Scientist: The target is a sulfurtransferase from Pseudomonadota: MPNGPLGATRTESPMSFNTLISAEQLATLLADTAANVLVCDCSYDLTNPAAGSASYRHAHIPGAVYVDLERTLSGQKTGRNGRHPLPAPASLAEALSGLGANTDTQLVCYDGAGGMFAARLWWLARWLGHDRVAVLDGGLAAWQAAGQPTEQGDGRTPARADFPVRAPLVATVDYDTVLANVARPTRVVLDARAADRFRGENETLDAVGGHIPNARNRFFRDNLGADGRFKSPERLRAEFSAVAGHTDGSALIAQCGSGVTACHNLLAMEVAGIPGAALYPGSWSEWSSRPGAPIATGSH

The starting binder is a 72-residue miniprotein: DDEEERDEFADKLFDYLLSVYKEYFANGQEMSEEEFKRRAQEFRDKNYPDIPSFSDDYYRYNYIMIRQALLV

Backbone model:
Amino acid sequence: MPNGPLGATRTESPMSFNTLISAEQLATLLADTAANVLVCDCSYDLTNPAAGSASYRHAHIPGAVYVDLERTLSGQKTGRNGRHPLPAPASLAEALSGLGANTDTQLVCYDGAGGMFAARLWWLARWLGHDRVAVLDGGLAAWQAAGQPTEQGDGRTPARADFPVRAPLVATVDYDTVLANVARPTRVVLDARAADRFRGENETLDAVGGHIPNARNRFFRDNLGADGRFKSPERLRAEFSAVAGHTDGSALIAQCGSGVTACHNLLAMEVAGIPGAALYPGSWSEWSSRPGAPIATGSH
Amino acid sequence: DDEEERDEFADKLFDYLLSVYKEYFANGQEMSEEEFKRRAQEFRDKNYPDIPSFSDDYYRYNYIMIRQALLV
């Protein structure tokens, strides 16, 4: 029988996964018929909204439910709040309740794209006060490589439960806060986008290319090693501290194009022991849409 | 060490494939997964011949991620 955290028995507050869970750990958890687990398939394709649910129907982890980035993990766009604004807290709580989650549920999030969408649900659960949420390290590919089965079809939705909105475990900042920080820097802005978009090149989605002045670039893919799993906590800590210049998460702001892959950097920082960074949900898509927003280009 | 070299190879490979994908994208073309894999094998054979090739799942995984990297 595997030992839980701190050597605890299975009758004590059982193993809780708050950042990453391995395919082996998840398989063990799912084999326990008494475990309260909800596996969420966050597969998505930003160029084809139907592809995520199609991927789910093609192959998903047994018992997994589909969770859609646009419909469930994003709120209403206004033209001034970015491409993936946060959902209303009550709306997200209602969606999770309808999928069978309650306060005791271990949420496990995965996708087929390195966790870039799964990390968004991970962050959002914590934003609603729920810390029993983890991303499957290595995603569906790691699950299959471990010899674990998949299911086809629409799946079954578990019986509805009660997932309340509780005090957030994570922080956000808005446009005005980030703008003030550009003028009087007290926090380092980390940008999770690819380096060329950070430089202002190859911008195809937003009206203007570039980055928030004084931001530093940490492409979210760099959180993953050659096997598609997250780098070790020690490597992540070293890499984030080199980019940020320090290891005080509360002095960091995470952003990207629309607040999705910034959550991947936030997850990686939690793995690295650098908690407390705020998300800027509007990110570049909001920033670049605001008249008069200052813009930098190039590597700095 | 071997882990560090493998990770360096993966990083350089990803950068190369992203640049190639961007060339297709700039020309209004879509790079197929098969061409993606072929270019990956070619890069590995030329630059890192002593490091084992990645699995088909690894190539599919990175192909999906690169398509999204242009959008997020």

How does it sit?

Colleague: Its first helix lays F14 against target F219 and R221, with salt bridges on either side. Its third helix places M65 on target F220 and R221, and Q68 against target D45, L46, M116 and F117. The terminal V72 rests among target L46, M116 and T261. All structures and outcomes here come from computation, not experiment.

Scientist: Call the best design so far the template. What do Y61H and V72M do to it? Y61 touches target G114 and G228, and V72 shares a backbone hydrogen bond with target G257.

Colleague: The pair is predicted to be harmless but no real gain, so the template stays. H61 touches target A113 instead. M72 keeps valine's packing partners, adds target V260 and moves its backbone bond to target R197. Gains and losses may cancel.

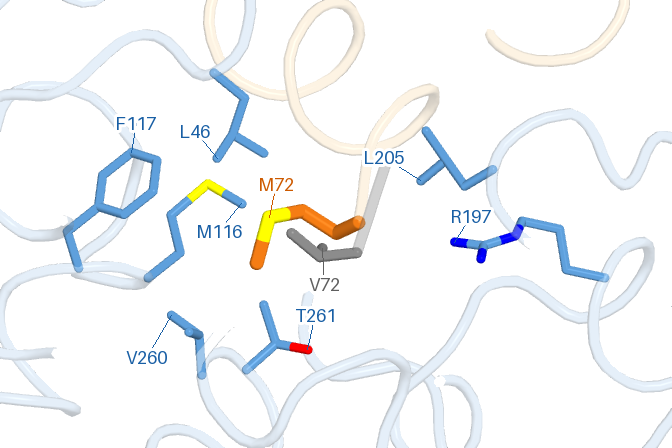
V72M near target L46, M116 and V260, with the old side chain gray, the new one orange and target residues blue. Dashes in these pictures mark polar contacts in a single prediction; the text follows the consensus of the predictions, so the two can differ.

Scientist: What about A69V, in the third helix? The alanine only grazes target R197 and F219.

Colleague: It is predicted to strengthen binding and is kept. V69 packs against target F219 and F220, and its backbone hydrogen-bonds to target R197. The larger side chain probably covers aromatic surface that alanine leaves open.

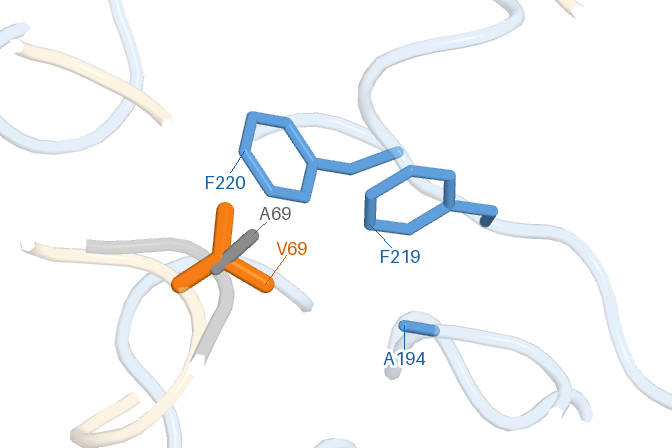
A69V beside target A194, F219 and F220.

Scientist: And F14W with Q68Y? F14 lies on target F219 and R221, while Q68 hydrogen-bonds to target D45 and the L46 backbone.

Colleague: They are predicted to be very damaging and are dropped. No reliable bound arrangement emerges, so there are no contacts to interpret. Either bulkier side chain might crowd its site.

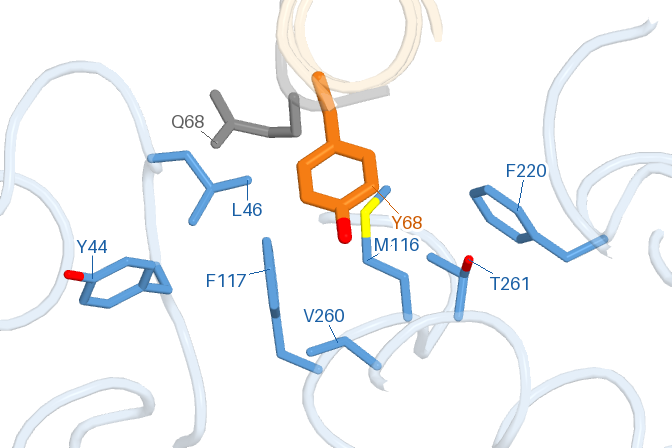
Q68Y among target Y44, L46, M116 and F117.

Scientist: How do I64H and V69E fare? I64, also in the third helix, has no steady contact, and V69 sits on target F219 and F220.

Colleague: This design comes out ahead in the prediction and becomes the template. H64 hydrogen-bonds to the backbone of target Y44 and touches target D45 and A113. E69 forms a salt bridge with target R197 and bonds to the target's A194 backbone, still touching F219. Satisfying these polar groups probably helps, though the credit can't be divided.

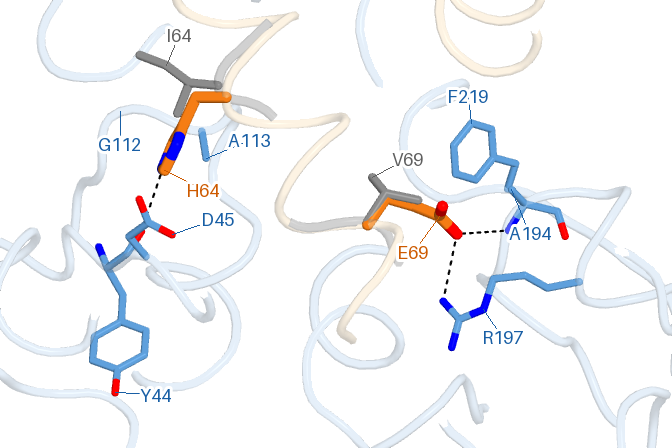
V69E and I64H with target Y44, D45, A194 and R197.

Scientist: What of D7K and R67L? D7, in the first helix, pairs with target R235 and bonds to the A226 backbone. R67, in the third, pairs with target D45 and bonds to T47.

Colleague: They are predicted to weaken binding greatly, and the template stands. The binder has no dependable placement. Plausibly both salt bridges are lost, and the lysine faces a like charge.

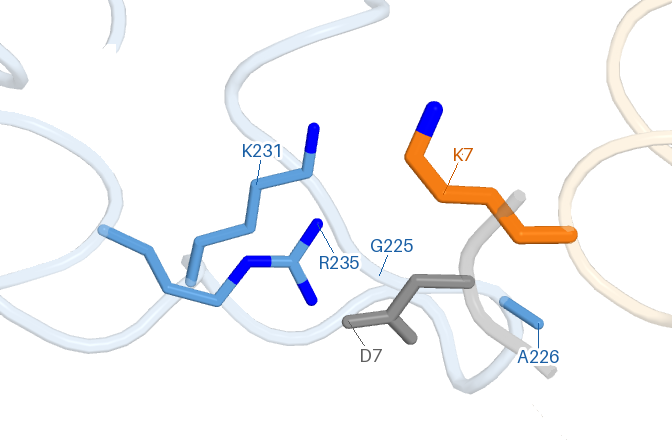
D7K near target A226, K231 and R235.

Scientist: And E69I with L71W? E69 pairs with target R197, and L71, at the end of the third helix, rests on target L46, T47 and L205.

Colleague: The design comes out far behind in the prediction, so neither is adopted. I69 lies against target F219 and F220 but gives up the bonds to target R197 and A194, and binder H64 loses its contacts too. W71 keeps leucine's partners. The lost polar bonds are a likely cause, though tryptophan's bulk may contribute.

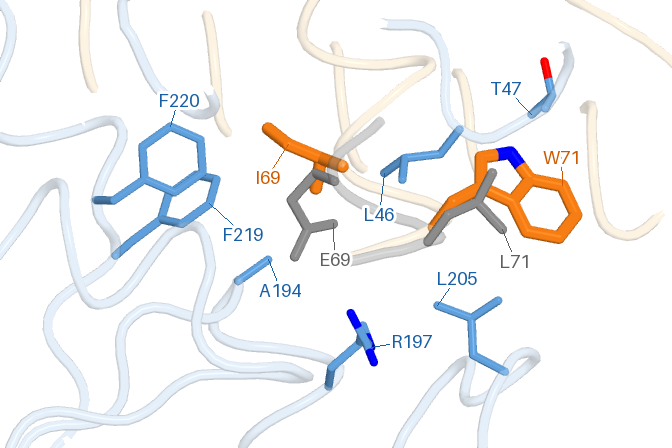
E69I and L71W with target L46, R197, L205 and F219.

Scientist: Suppose R67L comes with E3K? R67 still bonds to target D45 and T47, while E3, in the first helix, just brushes target R235.

Colleague: That is predicted to be damaging and isn't kept. L67 makes only faint contact with target T47, and K3 puts positive charge near target R235. The lost salt bridge and the repulsion could both contribute.

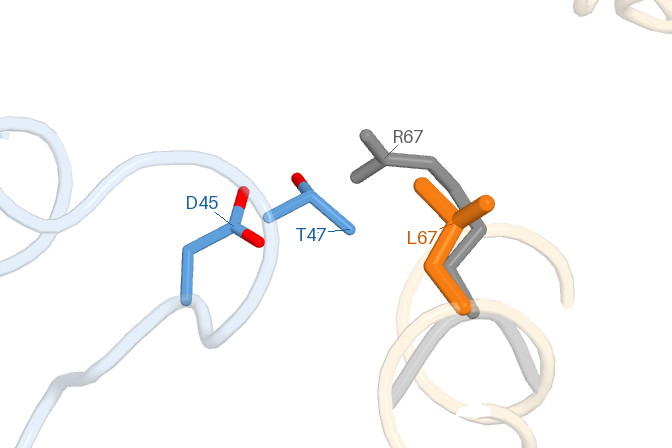
R67L beside target D45 and T47.

Scientist: What happens with A26K and V72I? A26, in the first helix, has no steady partner. V72 now touches target L46, M116, V260 and T261.

Colleague: The pair is predicted to boost binding and is carried forward. K26 reaches target N202 with a hydrogen bond. I72 keeps the same packing partners and may fill that largely nonpolar pocket better, though either substitution could be responsible.

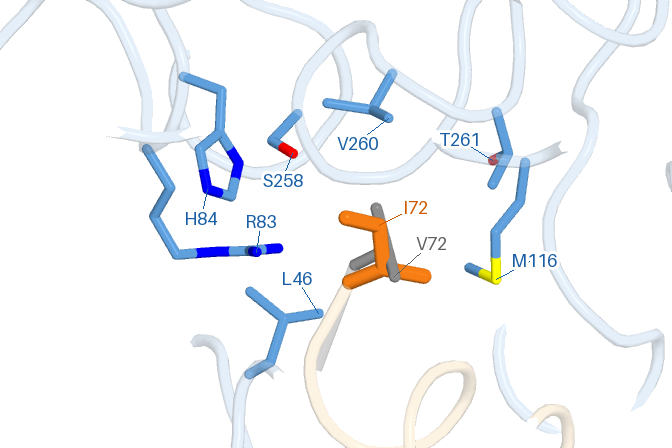
V72I among target L46, M116, V260 and T261.

Scientist: And D11N with Y61R? D11, in the first helix, pairs with target R221 and K231 but lies near target D222. Y61 covers target G112, A113, G114 and G228.

Colleague: Together they are predicted to be advantageous, and both enter the template. N11 hydrogen-bonds to target K231 and the L224 backbone. R61 bonds to the backbone of target A226, despite approaching the positive target R221, which loses its bond to binder Y58. New backbone bonds and less repulsion from target D222 may outweigh those costs.

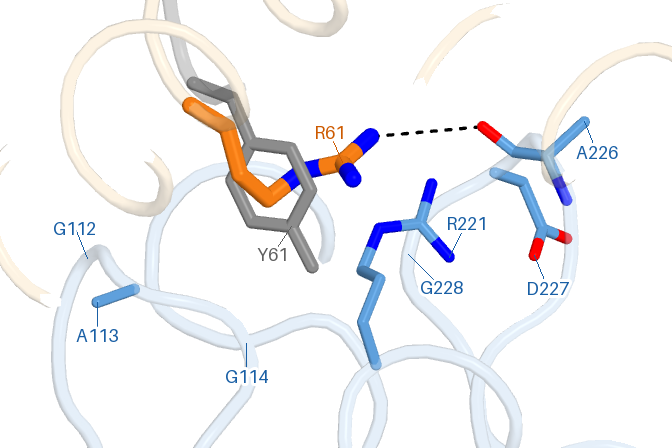
Y61R near target R221, A226 and G228.

Scientist: What about L70K and I72N? L70, near the end of the third helix, skims target T204 and L205, and I72 occupies the pocket.

Colleague: Binding is predicted to diminish sharply, so neither stays. K70 hardly meets the target. N72 hydrogen-bonds to target T261 but loses the packing on target L46, M116 and V260. A polar amide is probably a poor match there.

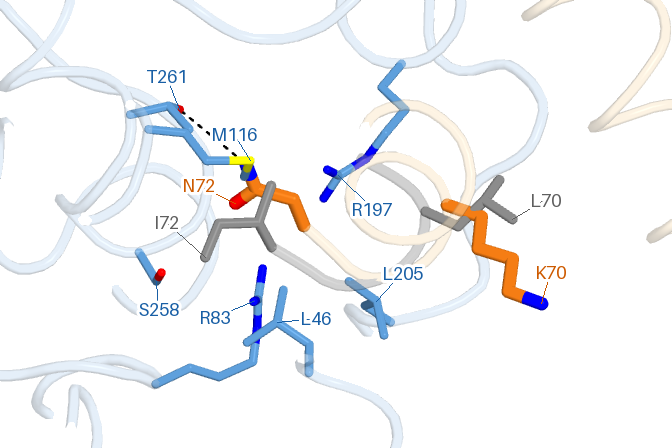
I72N and L70K with target L46, M116, L205 and T261.

Scientist: And L18V with I72V? L18, in the first helix, leans on target F219, and position 72 returns to its original residue.

Colleague: This is predicted to be harmful, leaving the template unchanged. V18 no longer reaches target F219, and V72 keeps target L46 and V260 but loses M116 and T261. The shorter side chains likely pack less fully.

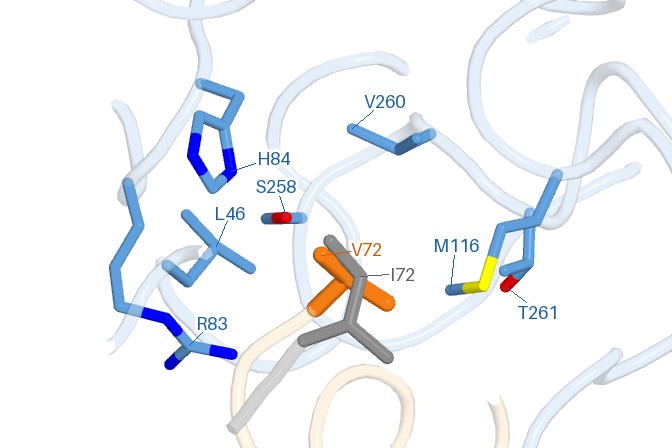
I72V among target L46, M116, V260 and T261.

Scientist: What do E30R, in a loop, and S55L, in the third helix, do? Neither old residue has a steady target contact.

Colleague: They are predicted to be helpful and are retained. Neither new residue has a steady contact either. Elsewhere, binder R61 gains a bond to the backbone of target D227, but the contacts don't clearly explain the result.

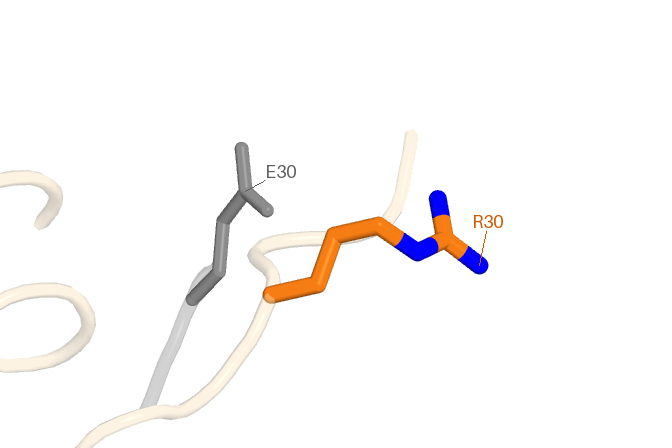
E30R, with no target residue close enough to be drawn.

Scientist: How about K22R with D45K, at the binder's own D45? K22 pairs with target D196 and touches N202. Binder D45, in the second helix, has no steady contact.

Colleague: The design comes out behind in the prediction and is set aside. R22 keeps the salt bridge and also touches target R197, while K45 stays unengaged. Binder L18 loses its contact with target F219, so arginine may disturb nearby packing, but the cause is uncertain.

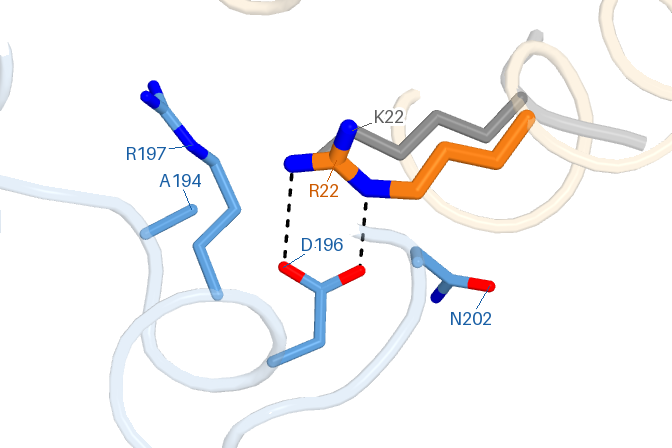
K22R beside target D196, R197 and N202.

Scientist: And E4L with E69K? E4, in the first helix, forms a salt bridge with target R235, as E69 does with target R197.

Colleague: They are predicted to weaken binding severely and are discarded. L4 still touches target R235, without the charge pairing. K69 lies against target L46, T47 and L205 instead, and binder H64 and R67 lose hydrogen bonds. Repulsion from target R197 may displace the third helix.

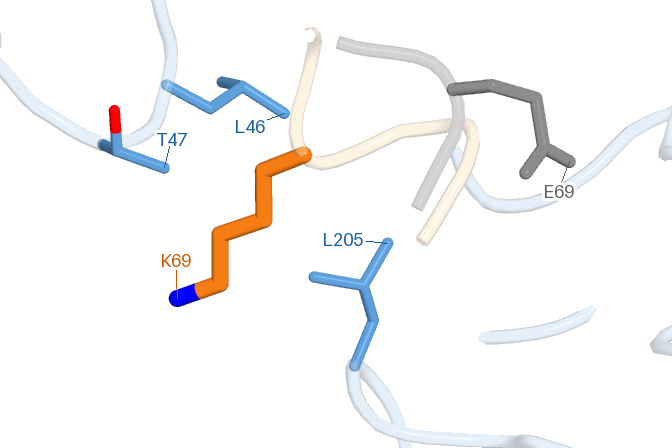
E69K, with the old binder laid onto the new pose, near target L46, T47 and L205.

Scientist: Which design is best overall?

Colleague: The one carrying D11N, A26K, E30R, S55L, Y61R, I64H, A69E and V72I, which comes out far ahead of the start in the prediction: DDEEERDEFANKLFDYLLSVYKEYFKNGQRMSEEEFKRRAQEFRDKNYPDIPSFLDDYYRRNYHMIRQELLI

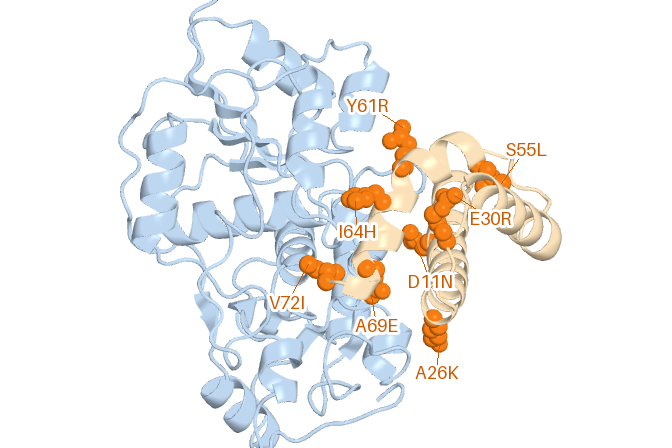
The whole final complex, target pale blue and binder pale orange, with side chains that differ from the start as orange spheres.

Scientist: So what does this target want from a binder?

Colleague: The predictions favor nonpolar packing flanked by matched polar groups. Binder F14, L18 and M65 cover the region around target F219, F220 and R221, and position 72 suits a hydrophobic side chain such as isoleucine. Acidic residues at binder 4, 7 and 69 meet target R235 and R197, while basic ones at 22 and 67 meet target D196 and D45. Binder N11, K26, R61, H64 and Q68 supply hydrogen bonds, often to the target's backbone.

The predictions disfavor reversing or removing the charges in those pairs, making 72 polar, shortening 18 and 72 together, or putting bulky rings at 14 and 68 together. Most substitutions come in pairs, so these preferences for single positions remain inferences.